The target is a DUF397 domain-containing protein from Frankiaceae, with the sequence: MSVENGSTSTRPAPVLGSQYGTCGGKSAFARETSPGSWQVKVHDPSNPRAGHDGWVMIGSGWPTLSEASAATGLS

The starting antibody Fv, numbered sequentially along its heavy (H:) and light (L:) chains, is: VH: QVQLVQSGAEVKKPGSSVKVSCKASGYTFSESAIHWVRQAPGQGLEWMGEINPIRGTADYNQRFKGRVTITADESTSTAYMELSSLRSEDTAVYYCARWSFEEEPMRMIWGQGTLVTVSS VL: DIVMTQTPLSLSVTPGQPASISCRSSQSLLDDDGWIYLHWYLQKPGQSPQLLIYEEYPRASGVPDRFSGSGSGTDFTLKISRVEAEDVGVYYCMQSTNDHKTFGQGTKLEIK

The two are predicted to dock like this:
């Protein structure tokens, strides 16, 4: 719920999940970018597609962390 | 275990240059960029630039245009920051840092800082 | 370069009361991958900065749930639901949208 009113009312931001782990021996990070939509990134700085300090998105659009983990090997 | 160890404090005259080193250990040097951040006494953090060891390229904060040079030597796992045409307002603690990839993204691993004092 | 503007620059709060810090970017921090590259750090007296919130809202490990982040593409807020004495220090927003990093000016939080 939003903090007490001393300003214009705002809607609370959604509580979205995140999970740090590994995929295939590389550091990996899963984030829920909107409710029911998970992405997974891996740290692979040698990858030509790497950006944002060496992170590469390997997939998106999973409805749950479990499905994202099963699909990517995130553990 | 990951460490960034910087060279010692320096006292410099206006108009001179300073070169600060940052030796990395505990990880493969090319896996992460080294960033340089300074903090003048009682002031905020100011990002100066970074070097990507794989590409060998540096990117700089425009506010330091022409005065800062950031380099790296992969064979010694050492990054360097050189600031030229020093002024008294360049007195600051200079940090090297890298963002972690062994933990949550954007957690910072900092060197111990190098005080550079610029005075006549 | 992307300019990060924090307000207020100084904040004095009675323990147990809420606090709110704003950060505005000169351009959108939303990247093509759908992520917002806005982060919050706390520098306690005599310490290096520590991560509180990364990529808009996830809390770093060990950060209490009284800290929360929110925002849009250019306007971001860090909230502390109940300020404690250990929260004293300088708060920075930072963007990493491209390979350049930019800190806001900092917000000093004190207990009154």
């Amino acid at each position: 719920m939003s903090v007490e009113n001393g300003s214009t009312s705002t809607r609370p931001a959604p509580v979205l999940g995140s999970q740090y782990g590994t995929c295939g021996g590389k550091s990996a990070f899963a984030r829920e970018t909107s409710p029911g939509s998970w992405q997974v990134k891996v740290h692979d700085p040698s990858n030509p597609r790497a950006g944002h300090d060496g992170w590469v998105m390997i997939g998106s659009g999973w409805p749950t962390l479990s499905e994202a983990s099963a699909a990517t090997g995130l553990s | 275990q990951v460490q960034l160890v910087q060279s010692g404090a320096e006292v410099k005259k206006p108009g001179s240059s300073v070169k600060v080193s940052c030796k990395a250990s505990g990880y493969t040097f090319s896996e992460s960029a080294i960033h340089w951040v300074r903090q003048a006494p009682g002031q905020g953090l100011e990002w100066m630039g970074e070097i990507n060891p794989i590409r060998g390229t540096a990117d700089y904060n425009q506010r330091f245009k022409g005065r800062v040079t950031i380099t790296a030597d992969e064979s010694t796992s050492t990054a360097y920051m050189e600031l030229s045409s020093l002024r008294s307002e360049d007195t600051a603690v200079y940090y090297c840092a890298r963002w972690s990839f062994e933990e949550e993204p954007m957690r910072m691993i900092w060197g111990q800082g190098t005080l550079v004092t610029v005075s006549s | 370069d992307i300019v990060m503007t924090q307000t207020p620059l100084s904040l004095s709060v009675t323990p147990g009361q809420p606090a709110s810090i704003s950060c505005r970017s000169s351009q959108s921090l939303l990247d093509d991958d759908g992520w917002i590259y806005l982060h919050w750090y706390l520098q306690k007296p005599g310490q290096s900065p520590q991560l509180l919130i990364y990529e808009e809202y996830p809390r770093a490990s060990g950060v209490p749930d009284r800290f929360s982040g929110s925002g849009s593409g250019t306007d971001f807020t860090l909230k502390i639901s109940r300020v404690e004495a250990e929260d004293v220090g300088v708060y920075y927003c930072m963007q990493s949208t491209n390979d350049h990093k930019t800190f806001g000016q900092g917000t000093k939080l004190e207990i009154k």

All structures and binding outcomes described here are computational predictions, and none has been measured.

The first design, H:A33→S + H:E102→F, is predicted to be deleterious. In the starting baseline, H:A33 in CDR-H1 grazes target D53, and H:E102 in CDR-H3 grazes target S27 (target residues carry no prefix). The variant cannot be placed reliably on the target, so its contacts are unknown and neither swap can be blamed alone.

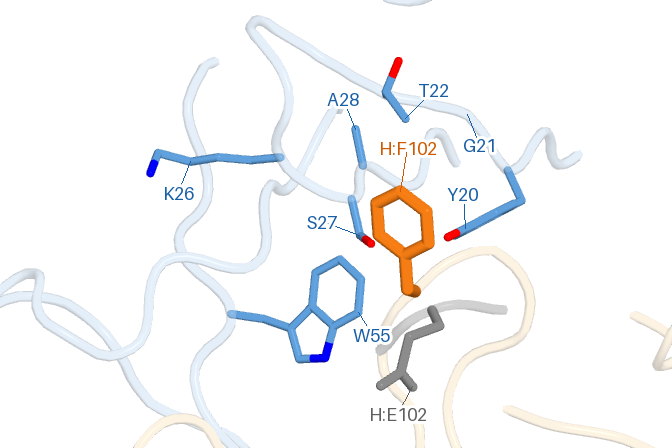
H:E102→F laid onto the baseline pose near target Y20, S27 and W55, with the old side chain gray, the new one orange and target residues blue. Only one of the repeated predictions is pictured each time, with dashes for its possible hydrogen bonds; a bond that most other predictions lack is treated as absent in the text.

With L:Y57→H in CDR-L2, predicted binding is essentially unchanged. Histidine keeps the packing against target L16 but loses the tyrosine's hydrogen bond to the E32 backbone, which suggests that this bond contributes little. The swap is not kept.

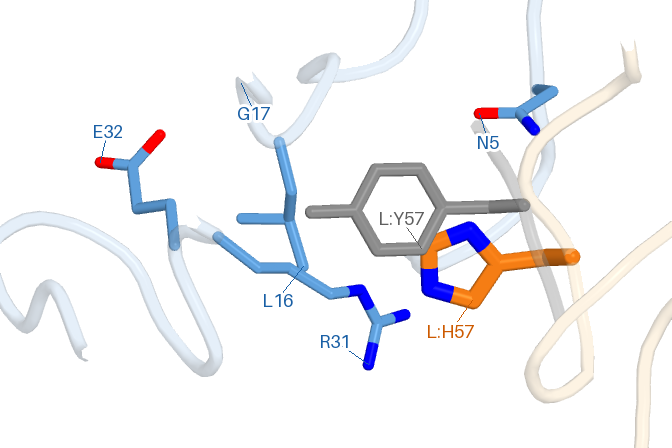
L:Y57→H beside target L16, R31 and E32.

Under H:E102→H alone, predicted affinity decreases. The glutamate only brushes S27, and the histidine variant has no dependable binding geometry, so the contacts do not explain the loss. The glutamate may matter through its charge or its influence on the shape of CDR-H3.

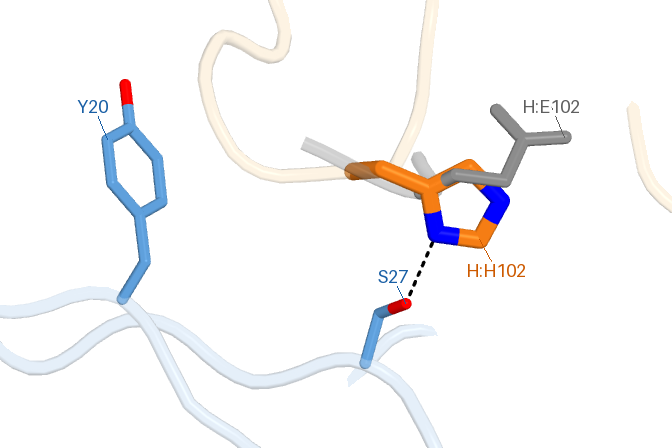
H:E102→H near target Y20 and S27.

The framework swap L:Y54→W is predicted to be neutral. Either aromatic ring rests against F29, and L:D33 gains packing on K41 in the variant. The larger ring appears to be accommodated without advantage, and the baseline keeps tyrosine.

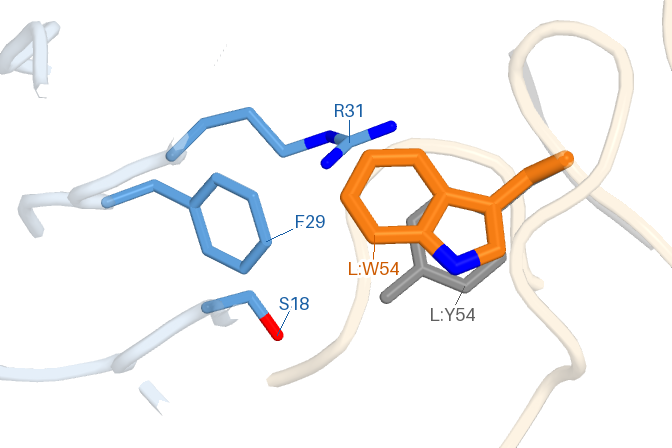
L:Y54→W near target S18, F29 and R31, with the old binder laid onto the new pose.

H:E102→I is predicted to be harmful. A branched hydrocarbon replaces the acid near S27, and no credible complex emerges. Since neither histidine nor isoleucine substitutes for glutamate, this position seems more important than its marginal contact implies.

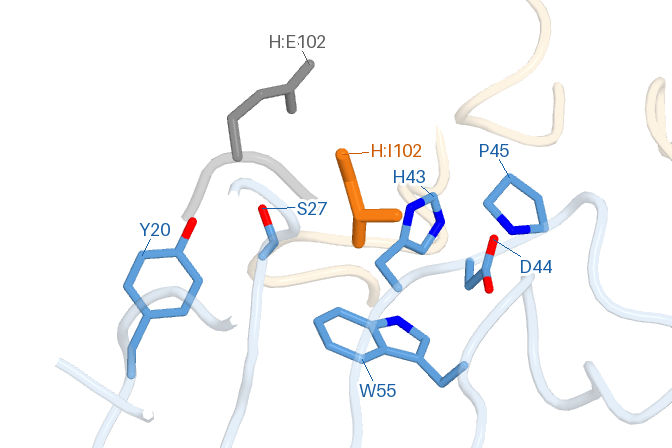
H:E102→I laid onto the baseline pose near target S27, H43 and W55.

For H:A33→S + H:E102→K, predicted binding is reduced. The original residues lie at the edge of contact with D53 and S27, while the placement of the new ones is uncertain. Charge reversal is a possible cause, although the uncharged replacements of H:E102 point more simply to the loss of glutamate, and the serine's share is unresolved.

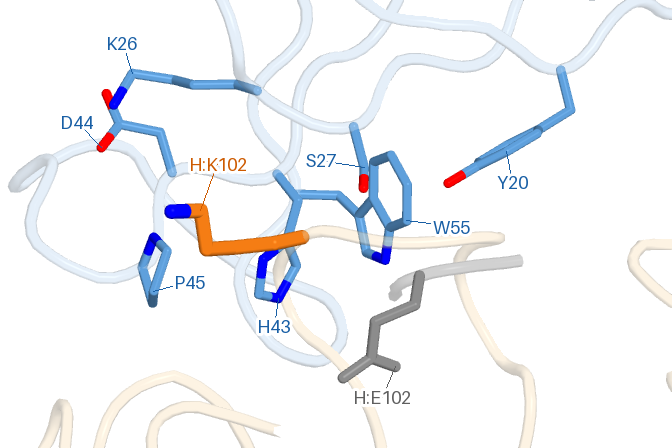
H:E102→K laid onto the baseline pose near target Y20, K26 and S27.

Combining L:D31→E in CDR-L1 with a CDR-L2 swap, the design L:D31→E + L:P58→G leaves predicted affinity about level. The longer acid loses the hydrogen bond to H52, and glycine, like proline, only skims R31. Elsewhere, H:E104 gains packing on F29 as L:W35 loses it, and L:Y54 meets R31. These changes may cancel, and the baseline stands.

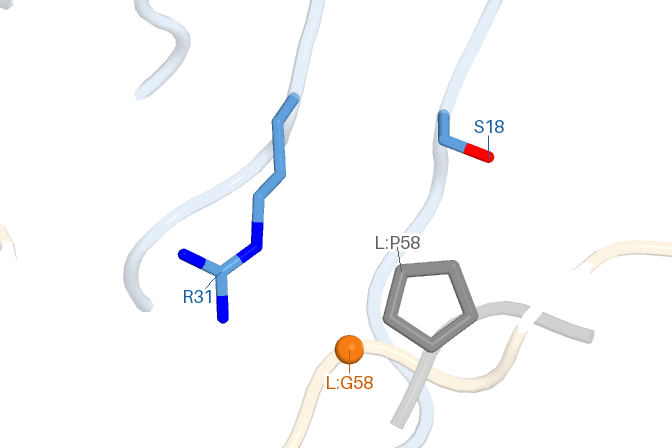
L:P58→G beside target S18 and R31.

In CDR-H2, H:I54→W + H:R55→K is predicted to be harmless but brings no gain. Isoleucine packs against P45 and S46 and arginine lightly touches A50, whereas neither replacement holds a stable contact. These interactions therefore look dispensable in this baseline, which is retained.

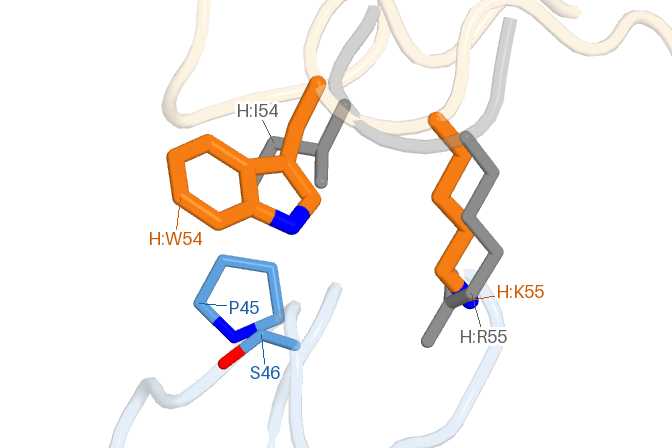
H:I54→W + H:R55→K near target P45 and S46, with the old binder laid onto the new pose.

With H:E31→H + L:Y54→I, predicted affinity decreases. In the baseline, H:E31 in CDR-H1 just reaches H43 and P45, and L:Y54 lies against F29. The variant has no trustworthy pose. Losing the aromatic partner of F29 would fit the earlier tolerance of tryptophan, but removing the acid could equally be responsible.

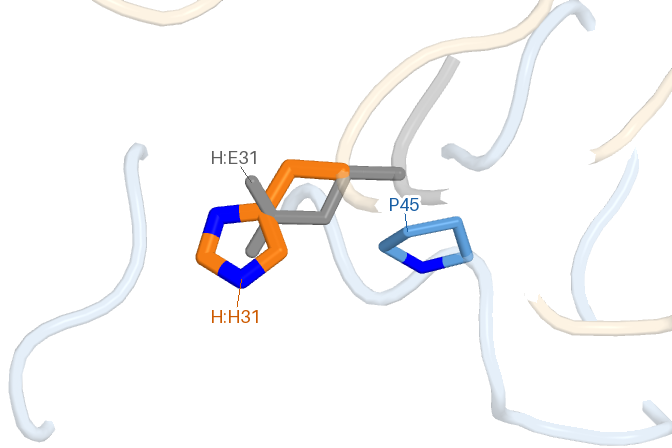
H:E31→H beside target P45.

H:N52→M + H:M106→Y is predicted to be beneficial and becomes the baseline. Neither original residue engages the target consistently. H:M52 in CDR-H2 now packs against P45, taking over that contact from H:I54, and H:Y106 in CDR-H3 hydrogen-bonds to W55. A flexible nonpolar chain suits a proline ring, and tyrosine carries a hydroxyl at the end of a rigid spacer. Both could contribute, but their effects are not separated.

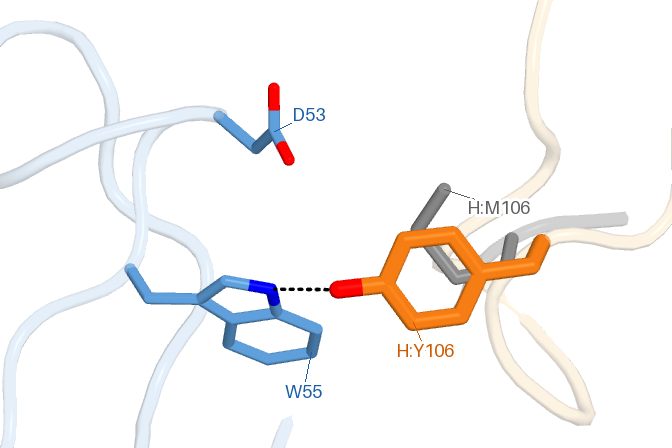
H:M106→Y beside target D53 and W55.

Against this baseline, H:Y106→L + L:N98→G reduces predicted binding. Leucine cannot make the side-chain hydrogen bond to W55 and settles against Y20, while glycine in CDR-L3 brushes H52, where asparagine has no lasting contact. The binder moves, gaining contacts with D53 but losing the packing of H:P105 on F29 and W55 and a salt bridge from L:E55 to R31. The result is consistent with a useful H:Y106, although the glycine may share responsibility.

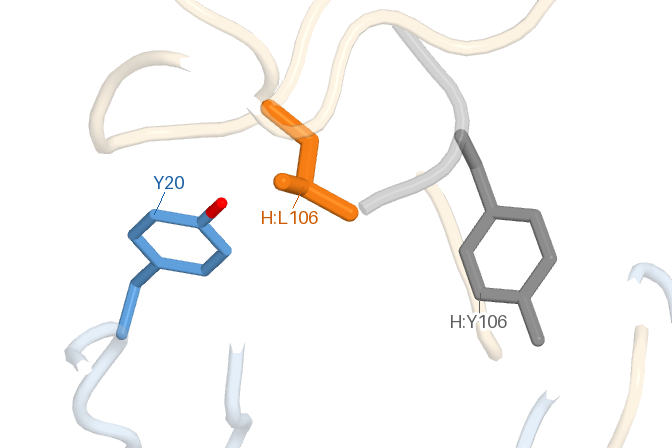
H:Y106→L near target Y20, with the old binder laid onto the new pose.

H:P105→F in CDR-H3 is predicted to be deleterious. Phenylalanine retains the proline's contacts with F29 and W55 and adds Y20, yet the binder is displaced. H:Y106 loses its bond to W55, L:Y37 leaves H52 and L:Y54 leaves F29. The compact, rigid proline probably shapes the loop to fit this aromatic patch, so that extra local packing comes at a cost elsewhere.

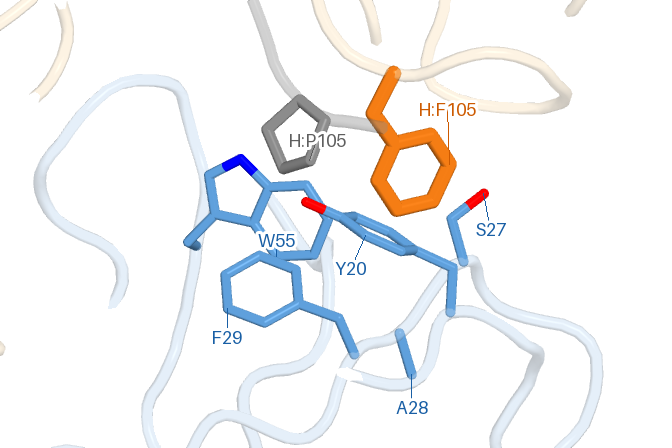
H:P105→F among target Y20, F29 and W55.

With L:D33→E in CDR-L1, predicted affinity increases, and the swap is carried forward. In the preceding baseline, aspartate forms a salt bridge with R31 and packs against M57, whereas glutamate makes a backbone hydrogen bond with Q39. L:E56 now pairs with R31, and backbone hydrogen bonds link H:E103 to Y20 and L:Y57 to target L16. Because the charge is conserved, the benefit plausibly comes from this wider rearrangement.

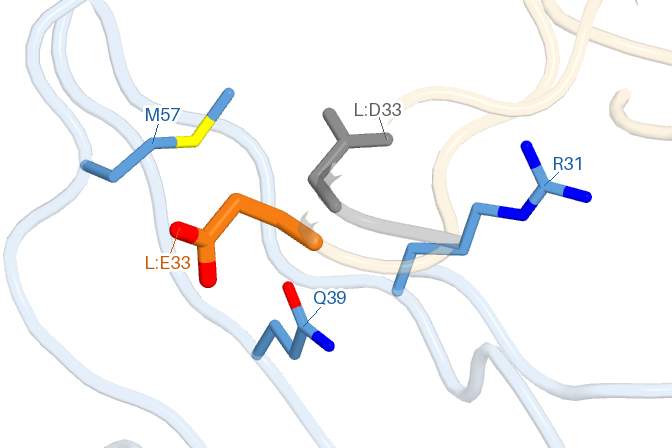
L:D33→E near target R31, Q39 and M57.

H:F101→H + L:S96→D is predicted to be strongly harmful. In CDR-H3, histidine keeps the packing on H43 and W55 and adds a hydrogen bond to H43, but the backbone bond to Y20 disappears. In CDR-L3, the serine's backbone bond to H52 gives way to an aspartate close to D53. The binder shifts, and H:Y106 loses its bond to W55. Repulsion between the two acids is a likely contributor, though it cannot be separated from the loss of phenylalanine.

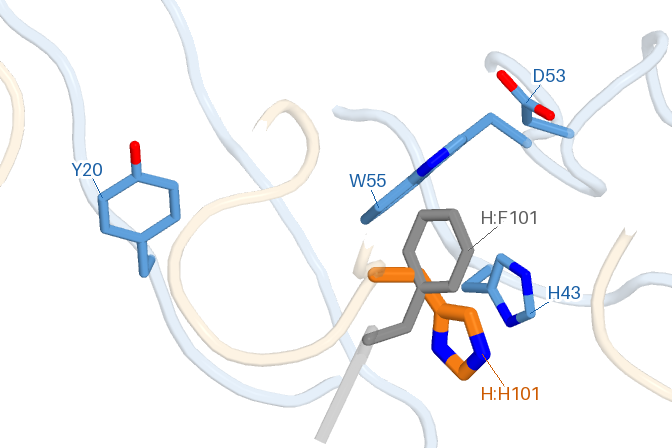
H:F101→H among target Y20, H43, D53 and W55.

For L:W35→E + L:Y37→Q, both in CDR-L1, predicted binding is greatly reduced. Tryptophan spreads across F29, R31, Q39, K41 and M57. Glutamate preserves a hydrogen bond to Q39 and forms a salt bridge with K41, but supplies none of that packing. Glutamine loses the tyrosine's contacts with K41 and H52, and the pose changes. A favorable charge pair apparently cannot make up for the lost aromatic surface.

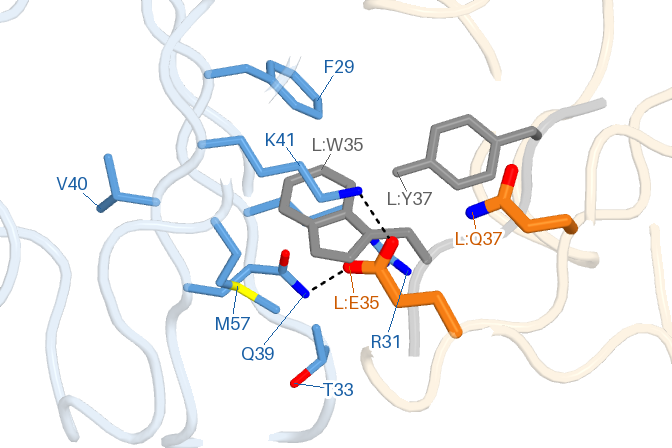
L:W35→E + L:Y37→Q near target F29, R31, Q39, K41 and M57.

L:E33→D + L:Y37→S improves predicted binding and becomes the baseline. The restored aspartate keeps the backbone bond with Q39, packs against K41 and M57, and forms a salt bridge with K41. Serine trades the tyrosine's bond to K41 and packing on H52 for a hydrogen bond to H52. H:Y106 and L:S96 also gain hydrogen bonds to D53, although L:E55 loses a salt bridge with K41. The reversion leaves L:S37 as the only difference from the earlier H:N52→M + H:M106→Y baseline, which implicates serine in the gain. Its small size may let neighboring residues settle around K41 and D53.

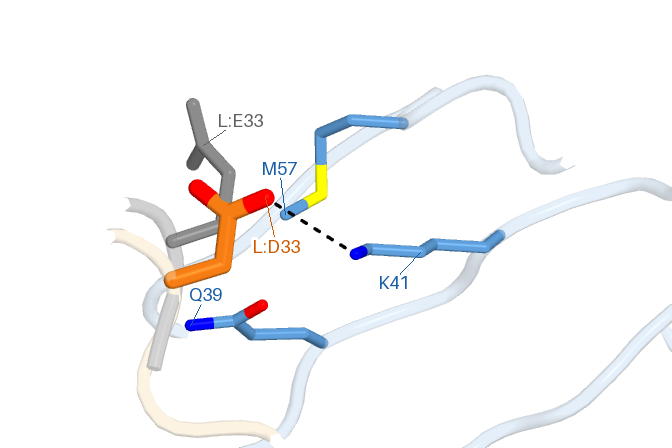
L:E33→D near target Q39, K41 and M57.

With L:G34→S + L:P58→K, predicted affinity decreases sharply. Both swaps turn glancing contacts into hydrogen bonds, serine in CDR-L1 to the T33 backbone and lysine in CDR-L2 to S18. However, the binder repositions, and CDR-H3 loses the contacts of H:W99 with D53, H:E102 with S27 and H:P105 with W55. Glycine permits backbone angles that serine disfavors, so altered loop shape is one explanation. Since L:P58→G is tolerated in an earlier pair, any harm at that position may reflect the lysine's bulk or charge.

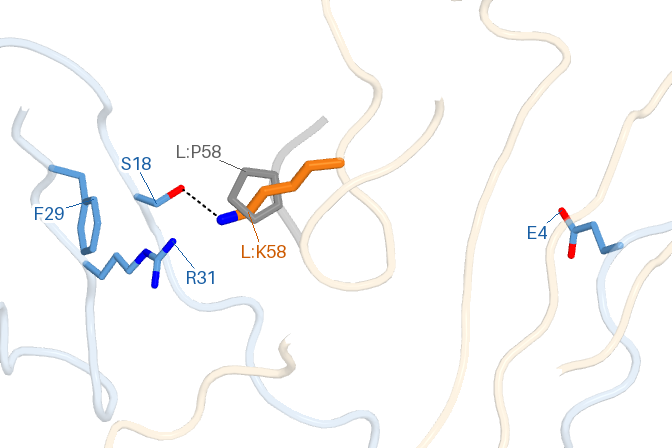
L:P58→K near target E4, S18, F29 and R31.

The best design overall carries H:N52→M + H:M106→Y + L:Y37→S. Its predicted binding is greatly improved over the start, although the modelled interface is only moderately certain. Its sequence is: VH: QVQLVQSGAEVKKPGSSVKVSCKASGYTFSESAIHWVRQAPGQGLEWMGEIMPIRGTADYNQRFKGRVTITADESTSTAYMELSSLRSEDTAVYYCARWSFEEEPYRMIWGQGTLVTVSS VL: DIVMTQTPLSLSVTPGQPASISCRSSQSLLDDDGWISLHWYLQKPGQSPQLLIYEEYPRASGVPDRFSGSGSGTDFTLKISRVEAEDVGVYYCMQSTNDHKTFGQGTKLEIK

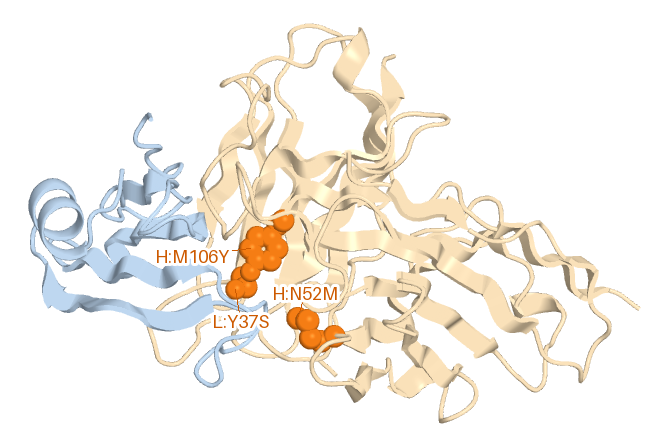
The whole final complex, with the target pale blue, the binder pale orange and the side chains that differ from the start as orange spheres.

The predictions favor a binder that covers the target's exposed strands with ring-shaped side chains: H:F101 against H43 and W55, compact H:P105 against Y20 and W55, L:W35 across F29, R31, Q39 and K41, and an aromatic residue such as L:Y54 beside F29. They also favor pairing nonpolar H:M52 at P45 with H:Y106, which hydrogen-bonds to D53 and W55. Around this core, acidic L:D31 and L:D33 complement K41, and L:E55 complements R31. The target loop bearing H52 and D53 is best met by small hydroxyl residues, L:S37 and L:S96, together with basic L:K101.

The same predictions argue against replacing H:E102 or putting a bulky aromatic in place of H:P105. On the evidence of paired swaps, they also disfavor placing an acid beside D53, stripping both aromatics from CDR-L1, and exchanging L:G34 and L:P58 for larger polar residues. A new contact is expected to help mainly when it leaves the binder seated as before.